Scientist: The target is sulfur reduction protein DsrE from a candidate division NC10 bacterium, possibly one domain of it, and the binder is a nanobody.
Target sequence: MGKQVTVLIRRPPLNSDKAAEGLRVAVGYTLAAGQRVTACFVGDGVYAAGPLQPAVVGAPELEKHLTTLKELGHRLVGDASAVRERPGLTLRPEVELLEPAEILDLLTVSDLVVPF
Starting nanobody: DVQLVESGGGLVQAGGSLRVSCAASGRSFDRYSFGWFRQAPGKEREFVAAIIWVSGRTYYADSVKGRFTISRDSAKNTVYLQMNSLKPEDTAVYYCAADPYVSGRRVSNPSYWAYWGQGTQVTVSS

Structure prediction before any mutation:
Amino acid sequence: MGKQVTVLIRRPPLNSDKAAEGLRVAVGYTLAAGQRVTACFVGDGVYAAGPLQPAVVGAPELEKHLTTLKELGHRLVGDASAVRERPGLTLRPEVELLEPAEILDLLTVSDLVVPF
Amino acid sequence: DVQLVESGGGLVQAGGSLRVSCAASGRSFDRYSFGWFRQAPGKEREFVAAIIWVSGRTYYADSVKGRFTISRDSAKNTVYLQMNSLKPEDTAVYYCAADPYVSGRRVSNPSYWAYWGQGTQVTVSS
């Protein structure tokens, strides 16, 4: 049984490199055999799970990491309540929407939670 | 790493009740999601119900809501499916499944579940 790692992305991608850094760290955890990784977007972090504006620094790197996690079969999760609070925001189709209580379940069973 | 053994299947009259059980063992199974699926002859395996062990959060297929209840017993390391108001359409082999990763809308898709029991036959006569 491998480890379950959740990387929380709380910061928006504009004016901060924390979302890109978090996704890079998430990809790094996939390198160990048997790791099951989730990138979980909450609060303003949900903006990193939608279409990126041209002004976002590191957008190509961020998009590469999203693609890598999906292609390796790892999980991308967005907070459904955070999306509902942000009119006009639609997340990428590969991002699963979970309610806050479901995200809490995910965090509770994670071996490691790394916030960004 | 998790082993699942179903029991409690049998023959029951329409309108009756039956409880099937899934005994779980293995490393860290208490961090798993557990589900019940069923498969009738000539049909695809379909989702019935799921429970997240750590929180007790449950999910149900629309076809069984109000009639079936999934639950867990920590003392016995067992997941139950209480089936009430049974109909002939409920006749199937019932399978227990487990996975440490499945939650949300993924629960209804059997391809996301890593561990499966052998199944127990439930037959509902008219």
How does the starting design sit?

Colleague: Both the structures and every verdict on binding here come from computation, the verdicts from a predicted score of the interface; nothing is measured. In the model, the binder's D1 and Y32 lie against the target's M1, while R31 pairs with D111 and bonds to the backbone of V109. From CDR2, V54 touches T108 and V109, S55 and R57 engage D105, and Y59 bonds to E102. CDR3 covers the strands: P100 and Y101 meet R36, Y101 and S103 meet R75, and R106 pairs with E96.

Scientist: The first candidate combines R31K, W53N, P100R and Y101F. W53 has no steady contact. P100 lies on R36 and its backbone bonds to Q4. Y101 touches R36 and R75 and hydrogen-bonds to T38 and to the backbone of V37. What happens?

Colleague: It is expected to be a stronger binder, so all four changes carry forward. The pose shifts. K31 keeps its salt bridge to D111, and R100 adds another there. F101 now lies against L98, L106, E102 and D105, while N53 stays free. A plausible reason is that a ring without a hydroxyl suits the two leucines, but the four changes can't be separated.

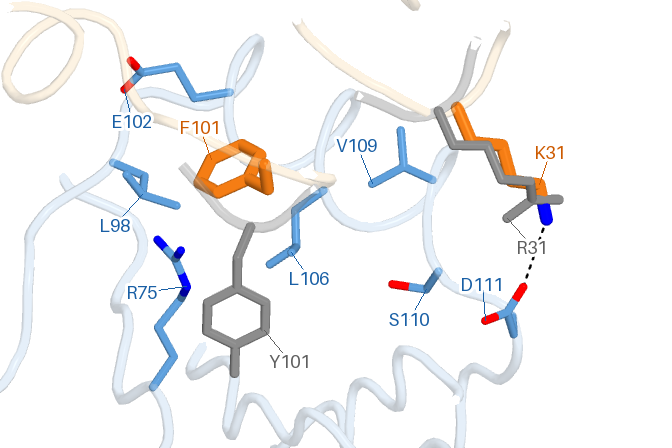
Y101F and R31K, old side chains in gray, new ones in orange, with target residues R75, L98, E102, L106, V109, S110 and D111 in blue. Throughout, dashed lines are the polar contacts of just the one model drawn; a bond that most other predictions lack is treated as absent in the text.

Scientist: On that incumbent, take S55R, D99G, R100T and F101R. S55 only grazes D105, D99 forms a salt bridge with R36, R100 pairs with D111, and F101 covers L98 and L106.

Colleague: The calculation strongly disfavors this set, and the incumbent stays. The model finds no placement it trusts, so the new contacts can't be read. One likely factor is that G99 and T100 have no charge to offer R36 and D111.

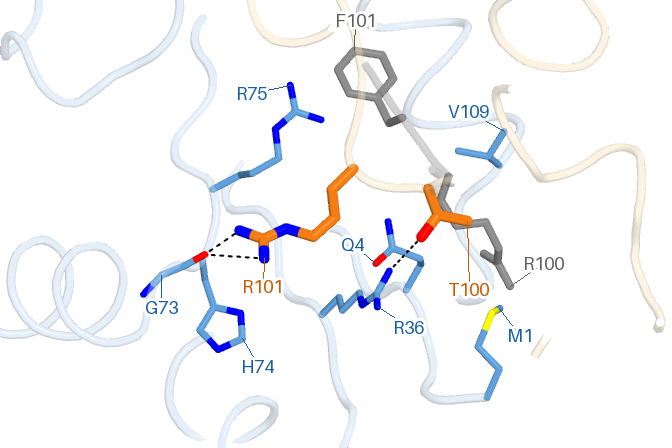
F101R and R100T, with target residues M1, Q4, R36, G73, H74, R75 and V109.

Scientist: And I52E with V54L? In the incumbent, I52 has a slight contact with D105 and V54 a slight one with T108.

Colleague: Predicted to be very harmful, so neither is kept. Again there is no reliable pose to inspect. E52 would probably bring a negative charge close to D105, which is also negative; what L54 contributes is unclear.

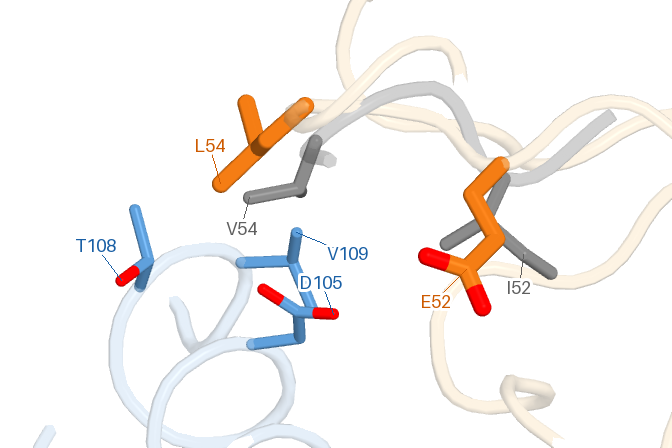
V54L and I52E, with target residues D105, T108 and V109.

Scientist: The next candidate has R100N and S103T. R100 lies on Q4, bonds to the backbone of V109 and pairs with D111; S103 bonds to E96.

Colleague: This one is expected to be a much weaker binder, and the incumbent remains. Its binding pose is too uncertain to yield contacts. N100 is uncharged, so it can't replace the salt bridge to D111, which may account for part of the loss.

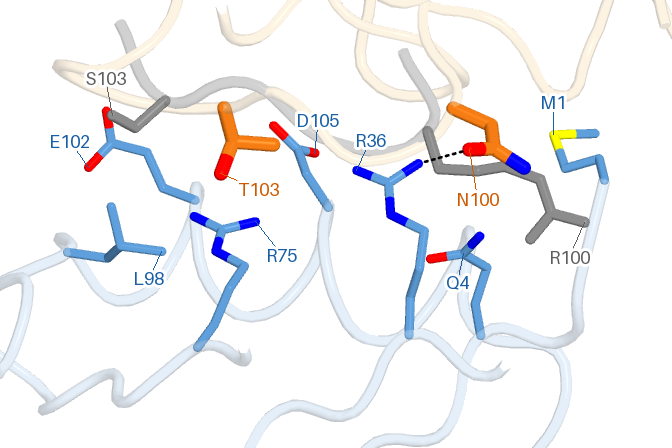
R100N and S103T, with target residues M1, Q4, R36, R75, L98, E102 and D105.

Scientist: What about R57L, D99Y, S103R and R106T together? Three of the old residues form salt bridges: R57 with D105, D99 with R36, and R106 with E96. S103 bonds to E96.

Colleague: Strongly damaging, by the prediction, and nothing carries over. The modelled placement can't be relied on. L57, Y99 and T106 are all uncharged, so the likeliest explanation is the loss of those three pairings, though their shares can't be told apart.

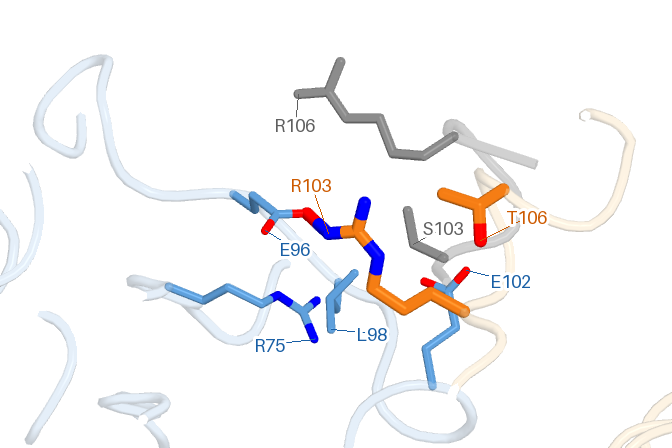
S103R and R106T, with target residues R75, E96, L98 and E102.

Scientist: Then Y32L and R105S. Y32 has no steady contact in the incumbent, and R105 only brushes E96 and E102.

Colleague: The calculation favors this pair, and both changes join the incumbent. L32 now rests on M1, and S105 still grazes E96. Nearby, V54 gains D105, R100 gains V109 and R106 lies against E96. L32 and M1 are both hydrophobic, which probably helps, but S105 may matter too.

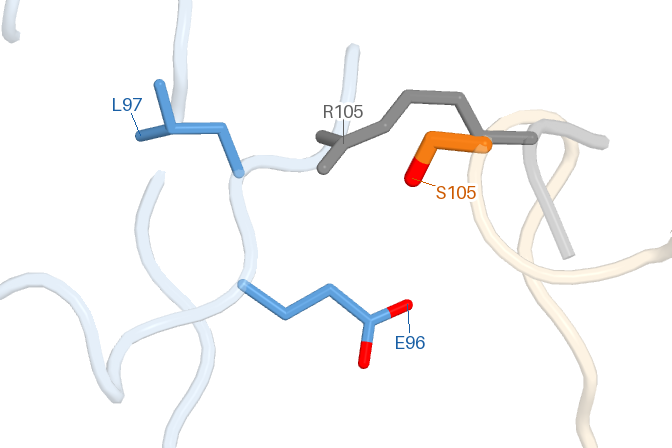
R105S, with target residues E96 and L97.

Scientist: From there, I52S, V54P and G104R. I52 still grazes D105, V54 touches D105, T108 and V109, and the backbone of G104 bonds to E102.

Colleague: Predicted to be advantageous, so S52, P54 and R104 become part of the incumbent. P54 keeps D105 and T108 but gives up V109, and the backbone bond at 104 survives. S55 now bonds to D105 through both backbone and side chain, and K31 reaches M1. The firmer hold on D105 may explain the gain, though no single change can claim it.

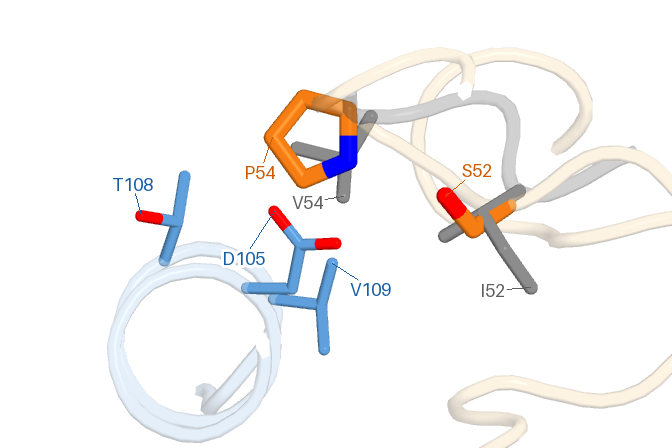
V54P and I52S, with target residues D105, T108 and V109.

Scientist: Now S52F, R100K and S103K. S52 grazes D105. R100 touches M1, Q4 and V109, bonds to the backbone of G2 and V109, and pairs with D111. S103 bonds to R75 and E96.

Colleague: A much weaker binder is expected, and the incumbent holds. No trustworthy pose emerges. K100 keeps the positive charge, so lost charge at 100 isn't the explanation; K103 may suffer from being close to the positive R75.

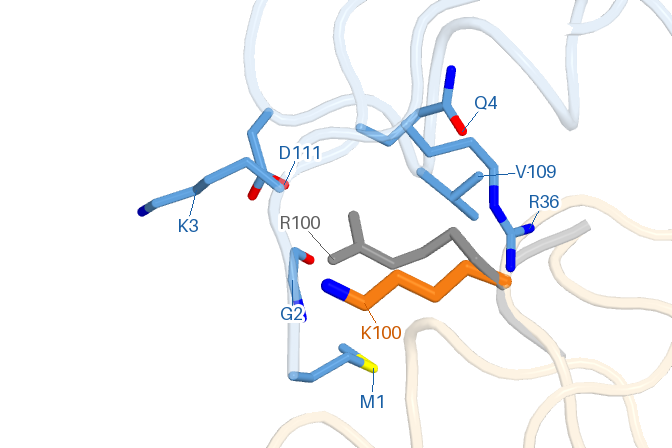
R100K laid onto the earlier design's pose, with target residues M1, G2, K3, Q4, R36, V109 and D111.

Scientist: Consider N53K, D99E, R104Y and Y115N. N53 barely meets D105 and V109, D99 pairs with R36, the backbone of R104 bonds to E102, and Y115 lies on M1.

Colleague: Very harmful, according to the prediction, so all four are dropped. E99 keeps the salt bridge and Y104 the backbone bond, while K53 finds no steady partner. N115 hardly reaches M1, and S28 and K31 lose it too. The small, polar N115 probably gives M1 less cover than the tyrosine ring.

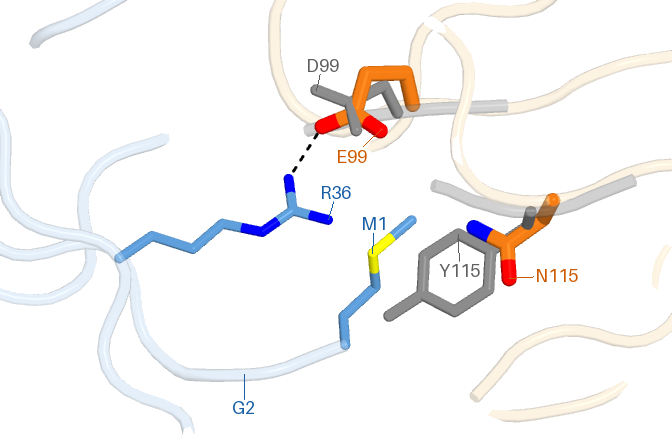
D99E and Y115N, with target residues M1, G2 and R36.

Scientist: How do K31Y, S55H and S105N fare? K31 touches M1 and pairs with D111, S55 bonds twice to D105, and S105 bonds to E96.

Colleague: Strongly disfavored by the calculation; the incumbent is unchanged. Y31 moves onto V109, H55 keeps one bond to D105, and N105 merely skims E96 and L97. Y31 has no charge to pair with D111, a likely part of the cost.

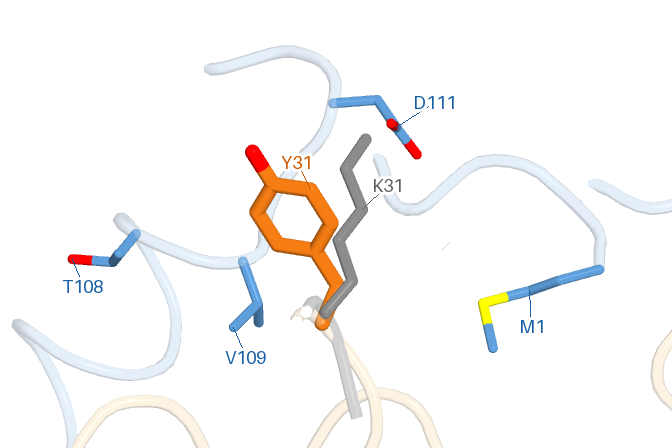
K31Y, with target residues M1, T108, V109 and D111.

Scientist: Next, Y59D, D99G, R106Y and Y112F. Y59 brushes E102, D99 pairs with R36, R106 lies on E96, and Y112 lies on R75.

Colleague: This candidate is predicted to be severely damaging and isn't adopted. D59 and G99 have no steady contacts, and F112 only skims R75, though Y106 still covers E96. The missing charge opposite R36 is a reasonable suspect, but four changes are mixed here.

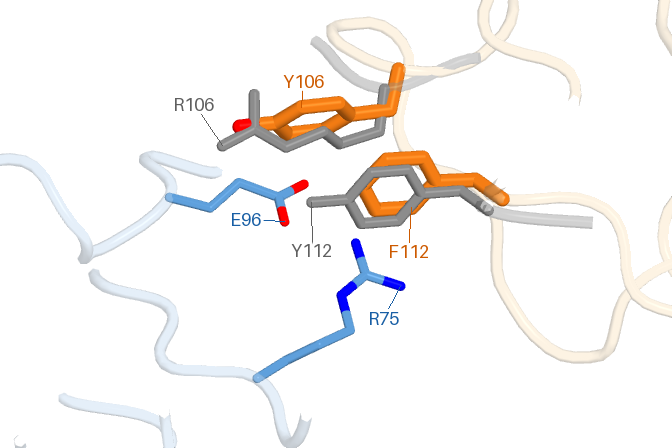
R106Y and Y112F, with target residues R75 and E96.

Scientist: And S28G, P54S, R104K and Y115M? S28 and Y115 both lie on M1, P54 touches D105 and T108, and the backbone of R104 bonds to E102.

Colleague: Expected to bind much more weakly, so the incumbent stands. K104 keeps the backbone bond. G28 and S54 are left with faint contacts, M115 has none that lasts, and K31 also lets go of M1. Thinner cover over M1 is the probable weakness.

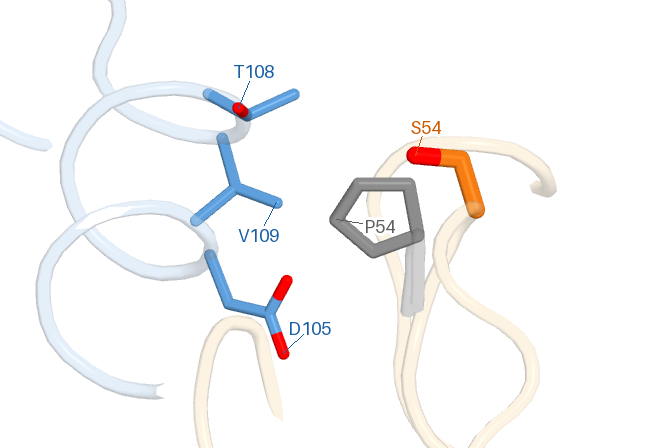
P54S, with target residues D105, T108 and V109.

Scientist: Then N53F, R57I, R100T and F101S. N53 grazes D105 and V109, R57 touches A101 and E102 and pairs with D105, R100 pairs with D111, and F101 covers R75, L98, E102, D105 and L106.

Colleague: Harmful by prediction, though less drastically than the other rejected sets, and none is kept. F53 settles on V109, and I57 still touches A101 and E102. T100 bonds to R36 and S101 to R75, but the salt bridges to D105 and D111 are gone. These new polar bonds probably don't make up for the lost charge pairs and the ring.

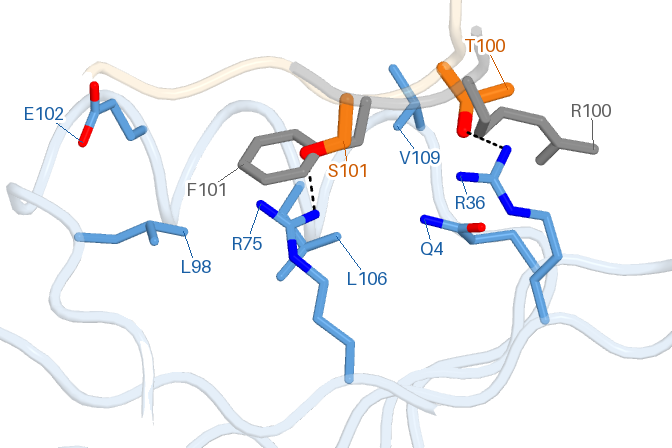
R100T and F101S, with target residues Q4, R36, R75, L98, E102, L106 and V109.

Scientist: What do D99F and S105H do? D99 pairs with R36, and S105 bonds to E96.

Colleague: The verdict is a much weaker predicted binder, and the incumbent stays. F99 still lies against R36, but without a salt bridge, and H105 only brushes E96 and L97. An uncharged ring is likely a poorer partner for R36 than an acid.

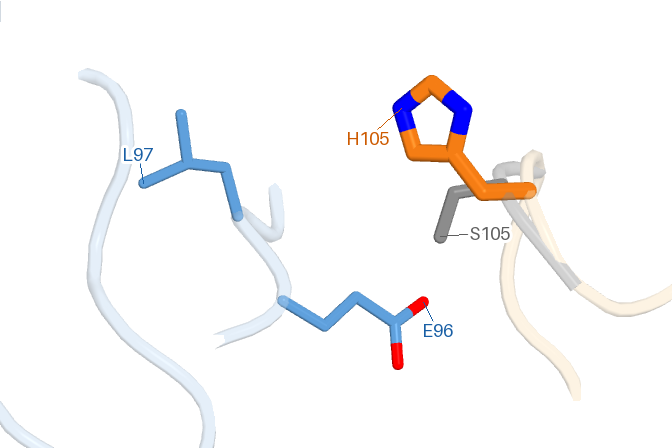
S105H, with target residues E96 and L97.

Scientist: Try R57K with F101M. R57 pairs with D105 and touches A101 and E102; F101 covers R75, L98, E102, D105 and L106.

Colleague: Strongly damaging in the prediction, so both are rejected. K57 makes no steady contact despite its positive charge, and M101 keeps only R75 and L106. The lost contacts at both positions fit the result, but don't show which matters more.

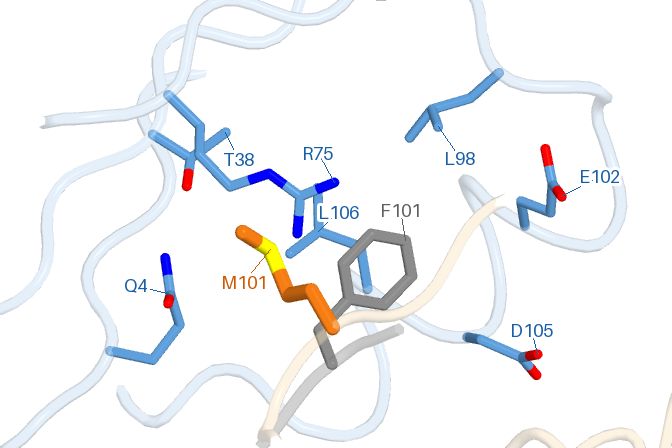
F101M, with target residues Q4, T38, R75, L98, E102, D105 and L106.

Scientist: And N53Y, R100V and S103D? N53 grazes D105 and V109, R100 reaches M1, Q4, V109 and D111, and S103 bonds to R75 and E96.

Colleague: The calculation heavily disfavors it, and the incumbent is kept. Y53 lies on V109 and V100 touches only M1. D103 gains a salt bridge to R75 but sits close to E96, another negative charge. K31 also loses D111, so that residue has no salt bridge left, a likely weakness.

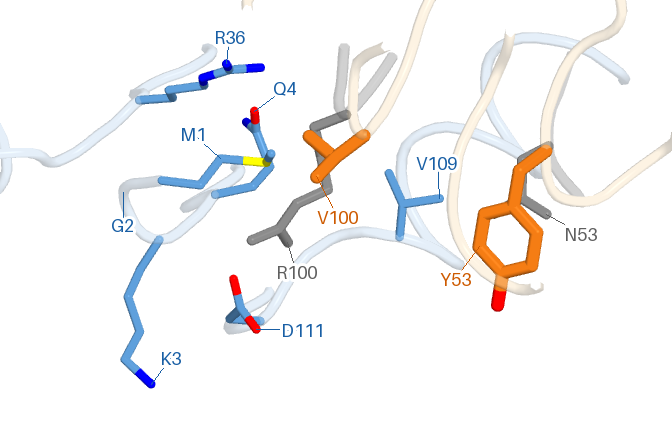
R100V and N53Y, with target residues M1, G2, K3, Q4, R36, V109 and D111.

Scientist: So where does the incumbent end up?

Colleague: The best design is the one carrying R31K, Y32L, I52S, W53N, V54P, P100R, Y101F, G104R and R105S. It is expected to be a much stronger binder than the start.
Final design: DVQLVESGGGLVQAGGSLRVSCAASGRSFDKLSFGWFRQAPGKEREFVAAISNPSGRTYYADSVKGRFTISRDSAKNTVYLQMNSLKPEDTAVYYCAADRFVSRSRVSNPSYWAYWGQGTQVTVSS

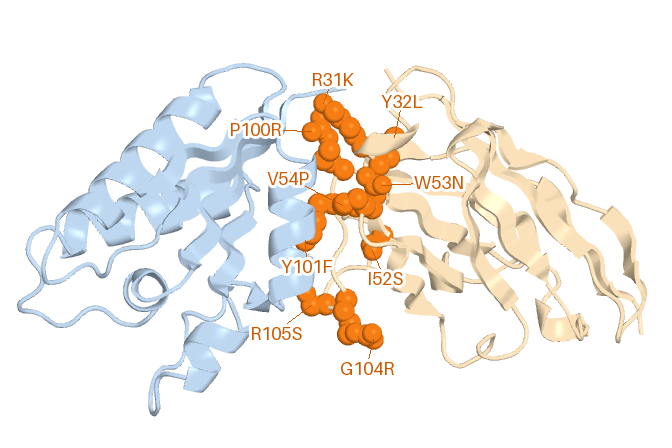
The whole final complex, target in pale blue and binder in pale orange, with the side chains that differ from the start as orange spheres.

Scientist: What does this target want from a binder?

Colleague: The predictions favor matched charges around a hydrophobic center. K31 and R100 face D111, R57 faces D105, and D99 faces R36. Uncharged replacements at these positions appear only in rejected candidates. Charge alone isn't enough, though: R100K, R57K and D99E also sit in rejected sets.

At 101, the predictions favor phenylalanine, whose ring covers L98 and L106; arginine, serine and methionine all come with losses. L32 and Y115 suit M1, where N115 and M115 lose their hold.

Around D105, small S52, P54 and S55 fit well, and an acid at 52 looks risky. Serine also looks best at 103, between R75 and E96: threonine, arginine, lysine and aspartate all appear in rejected sets. S105 keeps a bond to E96 that asparagine and histidine lose. At 104 the contact comes from the backbone, so the side chain's role stays unclear.

Every candidate mixes at least two changes, so these are patterns rather than proof for any single residue. What the predictions advise against is giving up a charge that faces R36, D105 or D111, or trading away the ring at 101.